The target was a copper chaperone from Cytophagales, possibly a single domain of it: MKIIKFKTNIESEEALTKVASYLDKEESISRWHVDTESKDKLLSVSGTDLDPHRIENVVQQAGYKAEIIRVVGIGGKDL

Starting antibody Fv, numbered sequentially along each chain: VH: QITLKESGPTLVKPTQTLTLTCTFSGFSLNTPGVFLSWIRQPPGKALEWLALIDMDNFVDNNPSLKSRLTVTKDTSKNQVVLTMTNMDPVDTATYYCARSYGSLDFDYWGQGTLVTVSS VL: DIQMTQSPSSLSTSVGDRVTITCRASQGIGSYLAWYQQKPGKAPKLLIYEASKLHSGVASRFSGSGSGTDFTFTISSLQPEDVATYFCQQLRSEPLTFGQGTKLEIK

Predicted complex (target, then binder):
């Protein structure tokens, strides 16, 4: 399982609703969450075969931006 | 120096809600790539992963238990709290909290707390 | 869910013997596998991560190999303190799942 973190501009409830309509359709995503209270509006995405570039594009289709900042779950101590 | 300890009731009745607290030291949950998980082991059976939480308030749950589990944190107290609703005798197990870093193998574990669900 | 099946379920052997335990995943997990030791009444202890990498402070007699679906855990020369249950964990996909364990005893 990978967990990928993105910096975003998803900062309002309206933005979340719009992004949700796109992200909820992605079969590779098991779970996602946006921390709208953080400075970076961090999007966390979990799944088995995540493609960060596709997730960035899906967020862009919803009218927002996502920039990858971290990948977790690629072998134990290899961050 | 990294330690974790589970605390909470050791006996609950069927239908009650279980609340367990993991108190840890020697690391901060506000560290990128650090996760805290809840894992249980029924007597004589395999371990079962329940849930995780990280610094960004990302929570992931075992899908089979999702509707019964809530995980929250208090970073200032170095605590994570598991709440599990509608307890049943089959939920009798030793409950552990465990740390992972960089991946989801668990490098530090609490001692565990046995929770018995019985009338 | 990815099921992890261990073989054998129990094993009795002598000090100094080579011990081999296998773990099979129900689908490909790459190298997303860890091995643990658990002694009675104690929490698990991480031994091997990423299928073959030795965790810090773990004795070199412990090793792991494999990728995909078939994984092997080896103790090169069994010591008395190695009496425990050993189990694997996959971390490829949720839910994270564990093998049922192999109970290791000394004759």
């Amino acid at each position: 399982m990978k967990i990928i973190k993105f910096k975003t501009n998803i900062e309002s409830e309206e933005a979340l609703t719009k992004v949700a309509s796109y992200l909820d359709k992605e079969e590779s995503i098991s779970r996602w969450h946006v921390d709208t209270e953080s400075k970076d509006k961090l999007l966390s995405v979990s799944g088995t075969d995540l493609d960060p570039h596709r997730i960035e594009n899906v967020v862009q289709q919803a009218g927002y931006k996502a920039e990858i900042i971290r990948v977790v779950g690629i072998g134990g101590k290899d961050l | 120096q990294i330690t974790l300890k589970e605390s909470g009731p050791t006996l609950v009745k069927p239908t009650q809600t279980l609340t367990l607290t993991c108190t840890f030291s020697g690391f901060s949950l506000n560290t990128p790539g650090v996760f805290l998980s809840w894992i249980r082991q029924p007597p004589g059976k395999a371990l079962e992963w329940l849930a995780l939480i990280d610094m960004d308030n990302f929570v992931d749950n075992n899908p089979s238990l999702k509707s019964r589990l809530t995980v929250t944190k208090d970073t200032s107290k170095n605590q994570v709290v598991l709440t599990m609703t509608n307890m049943d005798p089959v939920d009798t197990a030793t409950y552990y909290c465990a740390r992972s870093y960089g991946s989801l193998d668990f490098d530090y574990w609490g001692q565990g707390t046995l929770v018995t669900v019985s009338s | 869910d990815i099921q992890m099946t261990q073989s054998p379920s129990s094993l009795s052997t002598s000090v100094g013997d080579r011990v081999t335990i296998t773990c099979r995943a129900s689908q490909g997990i790459g190298s997303y596998l860890a091995w643990y030791q658990q002694k009675p009444g104690k929490a698990p202890k991480l031994l091997i991560y990423e299928a073959s990498k030795l965790h810090s402070g773990v004795a070199s007699r412990f090793s792991g190999s494999g990728s995909g679906t078939d994984f092997t855990f080896t103790i090169s020369s069994l010591q008395p303190e190695d009496v425990a249950t050993y189990f694997c964990q996959q971390l490829r996909s949720e839910p994270l799942t564990f093998g049922q364990g192999t109970k290791l005893e000394i004759k």

Nothing was measured at the bench, so all structures and effects on binding below are computed predictions.

With VL E94Y, affinity for the target was predicted to decrease. The glutamate in CDR-L3 had rested against target M1 and S30, whereas tyrosine kept only M1. The ring may have fitted this spot less well than the slimmer, flexible acid, and the starting design remained the parent sequence.

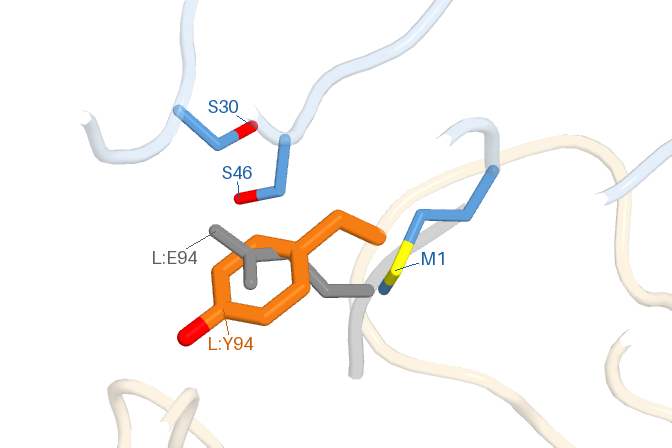
VL E94Y near target M1, S30 and S46, with the old side chain in gray, the new one in orange and target residues in blue. Dashes in these pictures mark polar contacts in a single prediction; the discussion ignores those that don't recur across predictions.

The predicted outcome of VH D60V for engagement of the target was a large improvement. The aspartate in CDR-H2 had formed a salt bridge with target R31, which valine gave up for glancing contact with target M1 and S46. Around it, VH K66 no longer sat near the like charge of target R31, and VH F58 reached target V45. VL S93 turned its contact with target T48 into a hydrogen bond, while VL E94 left target S30 and hydrogen-bonded to S46. A small nonpolar residue probably let both chains settle better against the target's strands. This design became the parent sequence.

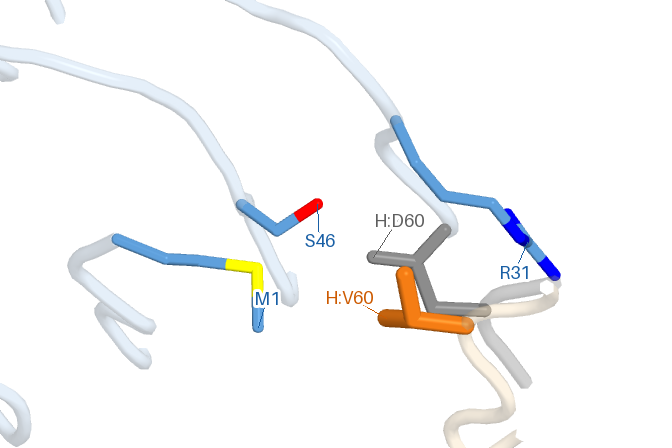
VH D60V with target M1, R31 and S46.

Variant VH F58N was predicted to be strongly affinity-lowering. The phenylalanine in CDR-H2 had lain across target strand residues I3, R31, W32, H33, S44, V45 and S46. With asparagine the complex could not be modelled reliably, so its contacts were unknown. A short polar amide presumably could not replace that broad ring surface, and the change was dropped.

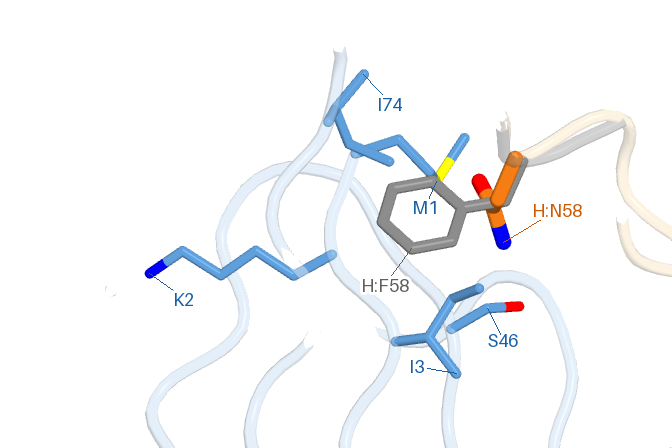
VH F58N, with the old binder laid onto the new pose, beside target M1, K2, I3, S46 and I74.

In the event of VL Y32E, affinity was expected to stay about level. Like the tyrosine, glutamate at this CDR-L1 position touched target I74. It added a hydrogen bond to the backbone of target M1, but the bond between VL S93 and target T48 disappeared. The two effects may have cancelled, and the parent sequence was kept.

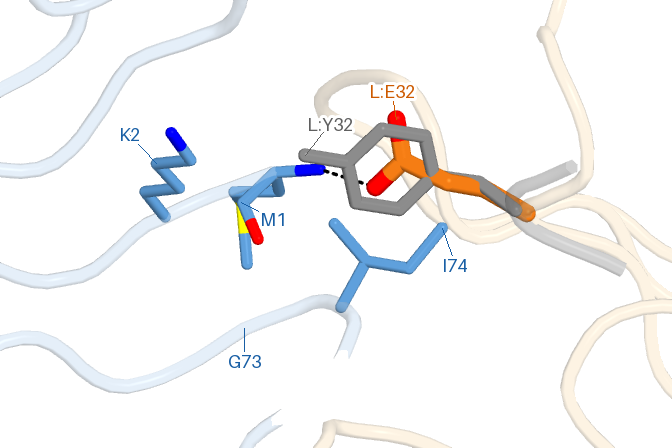
VL Y32E with target M1, K2, G73 and I74.

For VH Y101N, the modelled outcome was essentially no change in engagement. The tyrosine in CDR-H3 had only grazed target K77, and asparagine found no lasting partner, although VL L91 gained contact with target I74. The ring seemed to contribute little. The change was not carried forward.

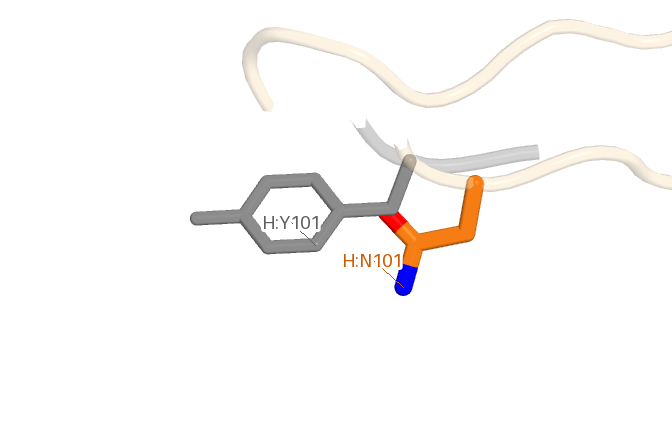
VH Y101N, with no target residue close enough to be drawn.

Variant VH F35L was computed to be affinity-enhancing. Leucine in CDR-H1 met the same hydrophobic target residues as phenylalanine, I3 and V72. Elsewhere, VH V60 closed onto target M1, and VL E94 gained a hydrogen bond to the backbone of target G47. The smaller side chain may have allowed neighbouring loops a closer approach. The change joined VH D60V in the parent sequence.

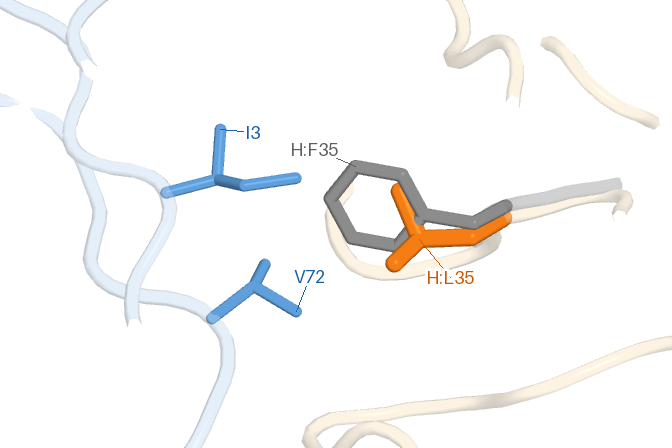
VH F35L with target I3 and V72.

With VH S103N/D105G, affinity was predicted to increase. In CDR-H3, serine had touched target G73 and K77, whereas asparagine lay against G76. The aspartate's salt bridge to target K77 gave way to faint contact between glycine and target G75. VH G102 now paired backbone to backbone with target G75, VL Y32 also reached that residue, and VH D56 leaned on target K5. Contacts from VH P32, L35 and L52 to target R70, V72 and I3, respectively, were lost. CDR-H3 may have matched the target's glycine-rich loop better, but neither change was tried alone, so neither could take the credit. Both entered the parent sequence.

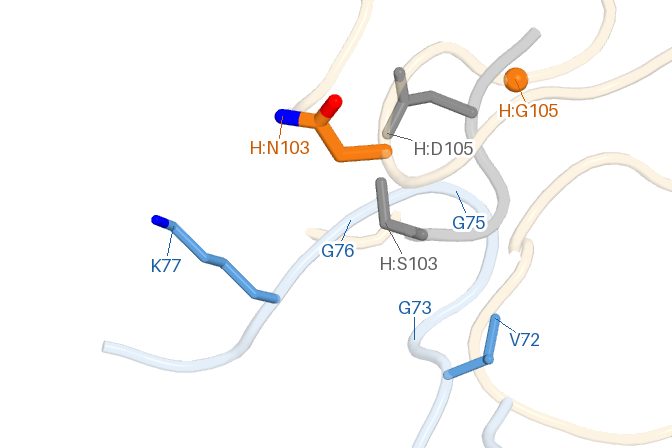
VH S103N/D105G with target V72, G73, G75, G76 and K77.

The computed outcome of VL L33F was about the same engagement as before. Leucine in CDR-L1 had made no consistent contact, and phenylalanine only brushed target G75. VL S31 gained a hydrogen bond to the backbone of target K77, apparently too little to matter, and leucine was retained.

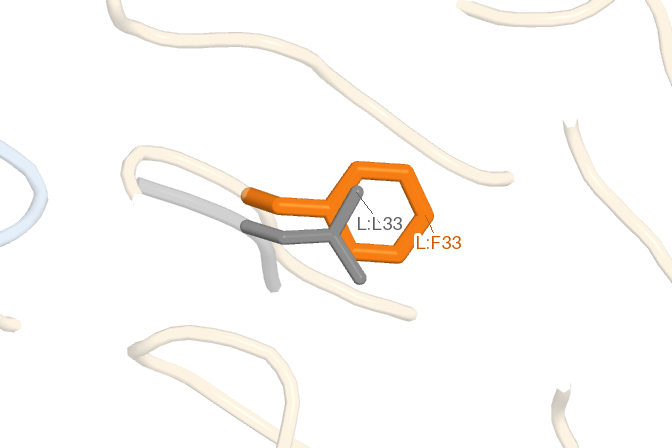
VL L33F, with no target residue near enough to appear.

Variant VH L35N was predicted to be affinity-preserving. Leucine had sat against target I3 and I74, which asparagine touched only lightly. Since leucine had outperformed phenylalanine and a polar residue now did about as well, modest size may have mattered more here than hydrophobic contact. The parent sequence kept leucine.

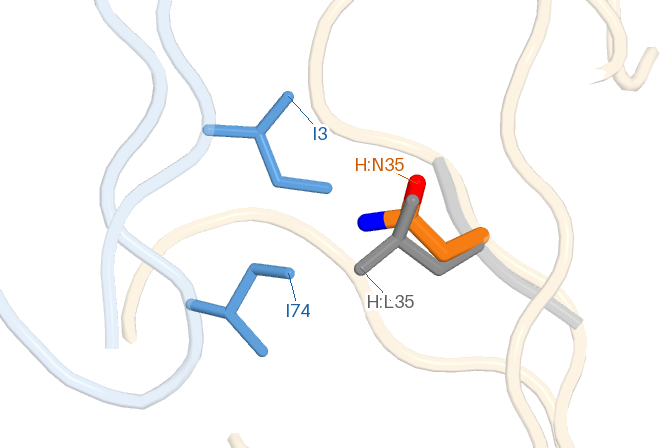
VH L35N with target I3 and I74.

In the event of VH F58L, affinity was expected to fall. Leucine still reached target I3, R31, W32 and S44, but not H33, V45 or S46. VH V59 lost its backbone hydrogen bond to target R31, and VH D56 lost both its close packing with target K5 and its salt bridge to R70. New contacts from VH P32, VH V60 and VL E94 to target R70, R31 and S30, respectively, did not compensate. Together with the asparagine design, this suggested that the site needed a broad, flat ring as well as hydrophobicity. Phenylalanine stayed.

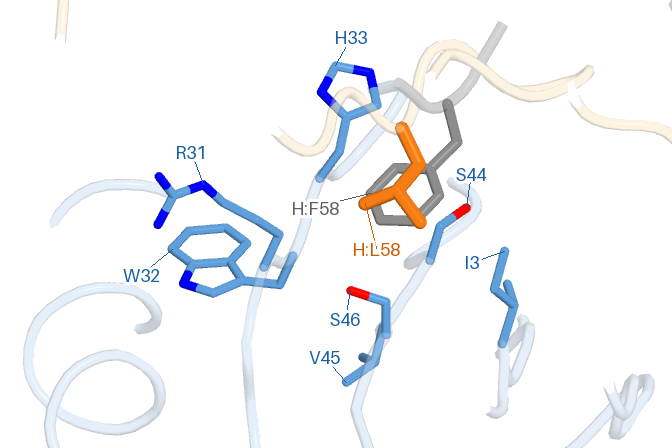
VH F58L with target I3, R31, W32, H33, S44, V45 and S46.

The predicted outcome of VH V60W/VL E50Q was a loss of engagement. Tryptophan lay against target R31, whereas valine had met target M1. In CDR-L2, glutamine contacted target G76 in place of glutamate's slight touch on K77. VL E94 lost its hydrogen bonds to target S46 and the G47 backbone. The bulky tryptophan may have disturbed that region, although the effects of the two changes could not be separated. Neither was kept.

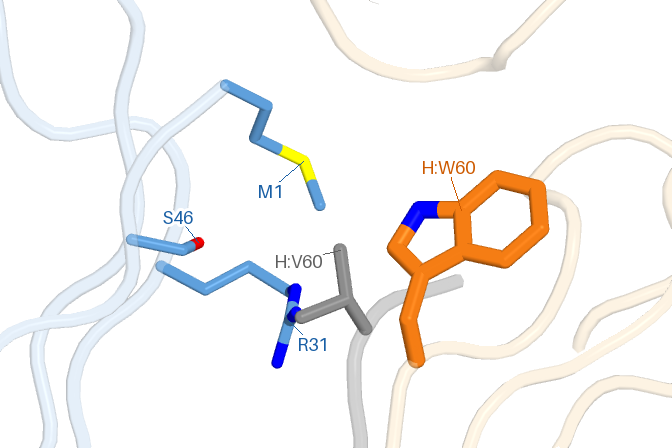
VH V60W with target M1, R31 and S46.

Variant VH G102R was modelled as affinity-preserving. Arginine kept the glycine's backbone hydrogen bond with target G75 and added a salt bridge to target D78. A charge pair so near the end of the target chain may have been too mobile or solvated to help, and the parent sequence kept glycine.

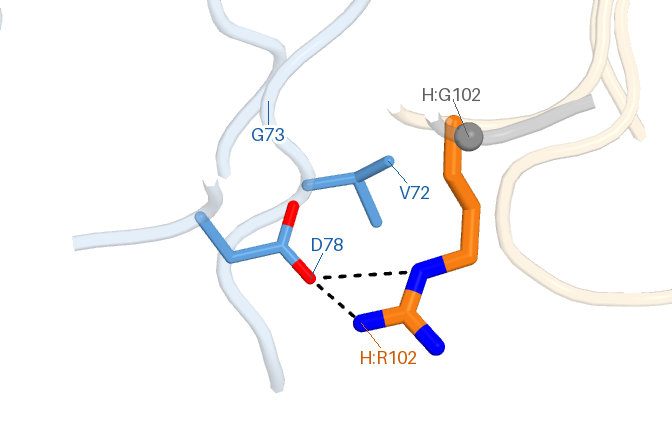
VH G102R with target V72, G73 and D78.

With VL L91N, affinity was predicted to hold roughly steady. Both residues at this CDR-L3 position bonded backbone to backbone with target M1 and touched target G75, and asparagine also met I74. VL S31 gained hydrogen bonding to the backbone of target K77, and VL E50 a salt bridge to its side chain. The contacts did not explain why these additions brought no benefit. The change was set aside.

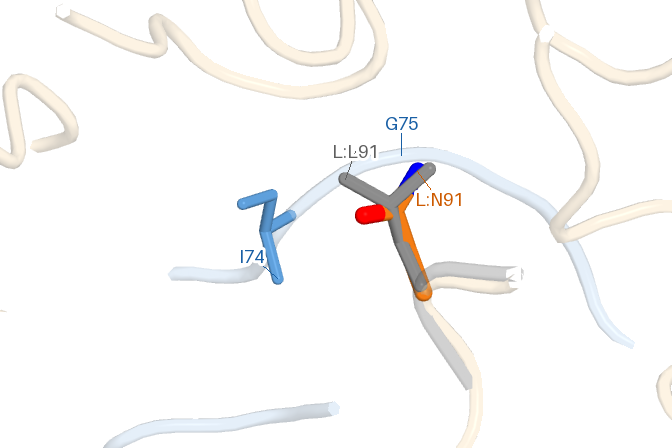
VL L91N with target I74 and G75.

The expected outcome of VL Y32W was no appreciable change in engagement. Tyrosine had covered target G75 and G76, and tryptophan extended this to M1, K2, G73 and I74. Glutamate had also been neutral in an earlier parent sequence, so the position appeared tolerant of very different side chains. Tyrosine was retained.

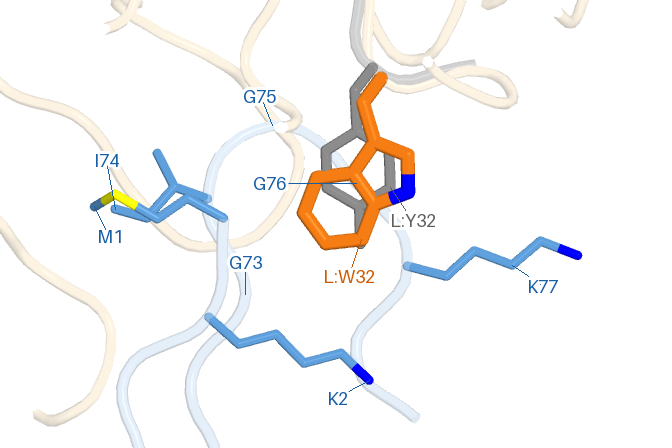
VL Y32W with target M1, K2 and G73 through K77.

Variant VH M55W was computed to be affinity-preserving. Methionine in CDR-H2 had touched target R70, while tryptophan reached I3, K5 and V72 instead. VH P32 picked up target R70, but VH D56 lost its salt bridge to that residue and VH F58 lost target I3. The larger ring seemed merely to redistribute contacts, and it was not adopted.

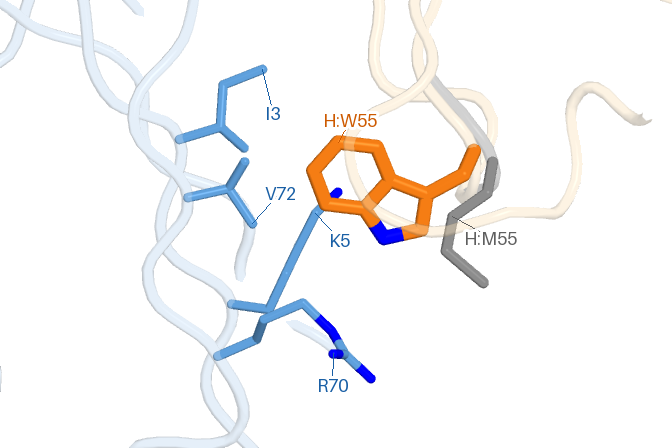
VH M55W with target I3, K5, R70 and V72.

The best design overall carried VH F35L/D60V/S103N/D105G with VL unchanged. Its interface was modelled with confidence, and it was predicted to bind far better than the start.

Final sequence: VH: QITLKESGPTLVKPTQTLTLTCTFSGFSLNTPGVLLSWIRQPPGKALEWLALIDMDNFVVNNPSLKSRLTVTKDTSKNQVVLTMTNMDPVDTATYYCARSYGNLGFDYWGQGTLVTVSS VL: DIQMTQSPSSLSTSVGDRVTITCRASQGIGSYLAWYQQKPGKAPKLLIYEASKLHSGVASRFSGSGSGTDFTFTISSLQPEDVATYFCQQLRSEPLTFGQGTKLEIK

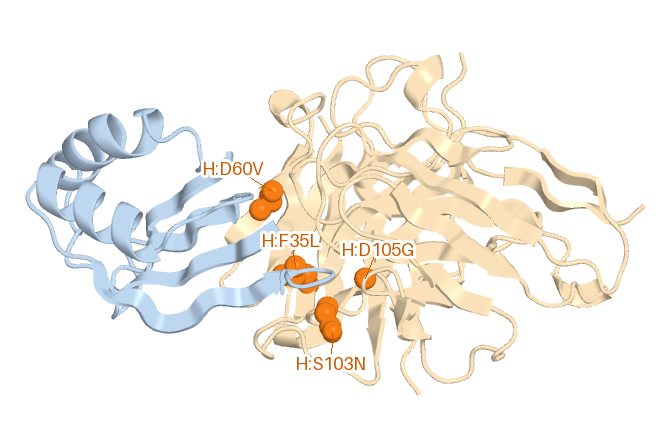
The whole final complex, with the target in pale blue, the binder in pale orange and the side chains that differ from the start as orange spheres.

Above all, the predictions favored an aromatic ring at VH 58, spread over the target's strands, and a small nonpolar residue at VH 60 beside target M1. They also favored something smaller than phenylalanine at VH 35, and the pair VH N103 and G105 along the target's glycine-rich loop. In the best model, the acids VH D54 and D56 paired with target K5, and VL R92 with target D49, though these positions were never varied. VL E94 hydrogen-bonded to target S46 and G47, while the backbones of VH V59, VH G102, and VL L91 and R92 held target R31, G75 and M1, respectively.

The predictions disfavored asparagine or leucine at VH 58, aspartate at VH 60, tyrosine at VL 94 and the combination VH V60W/VL E50Q. Larger rings at VL 32, VL 33 or VH 55, and added salt bridges to the target's tail, brought no predicted gain.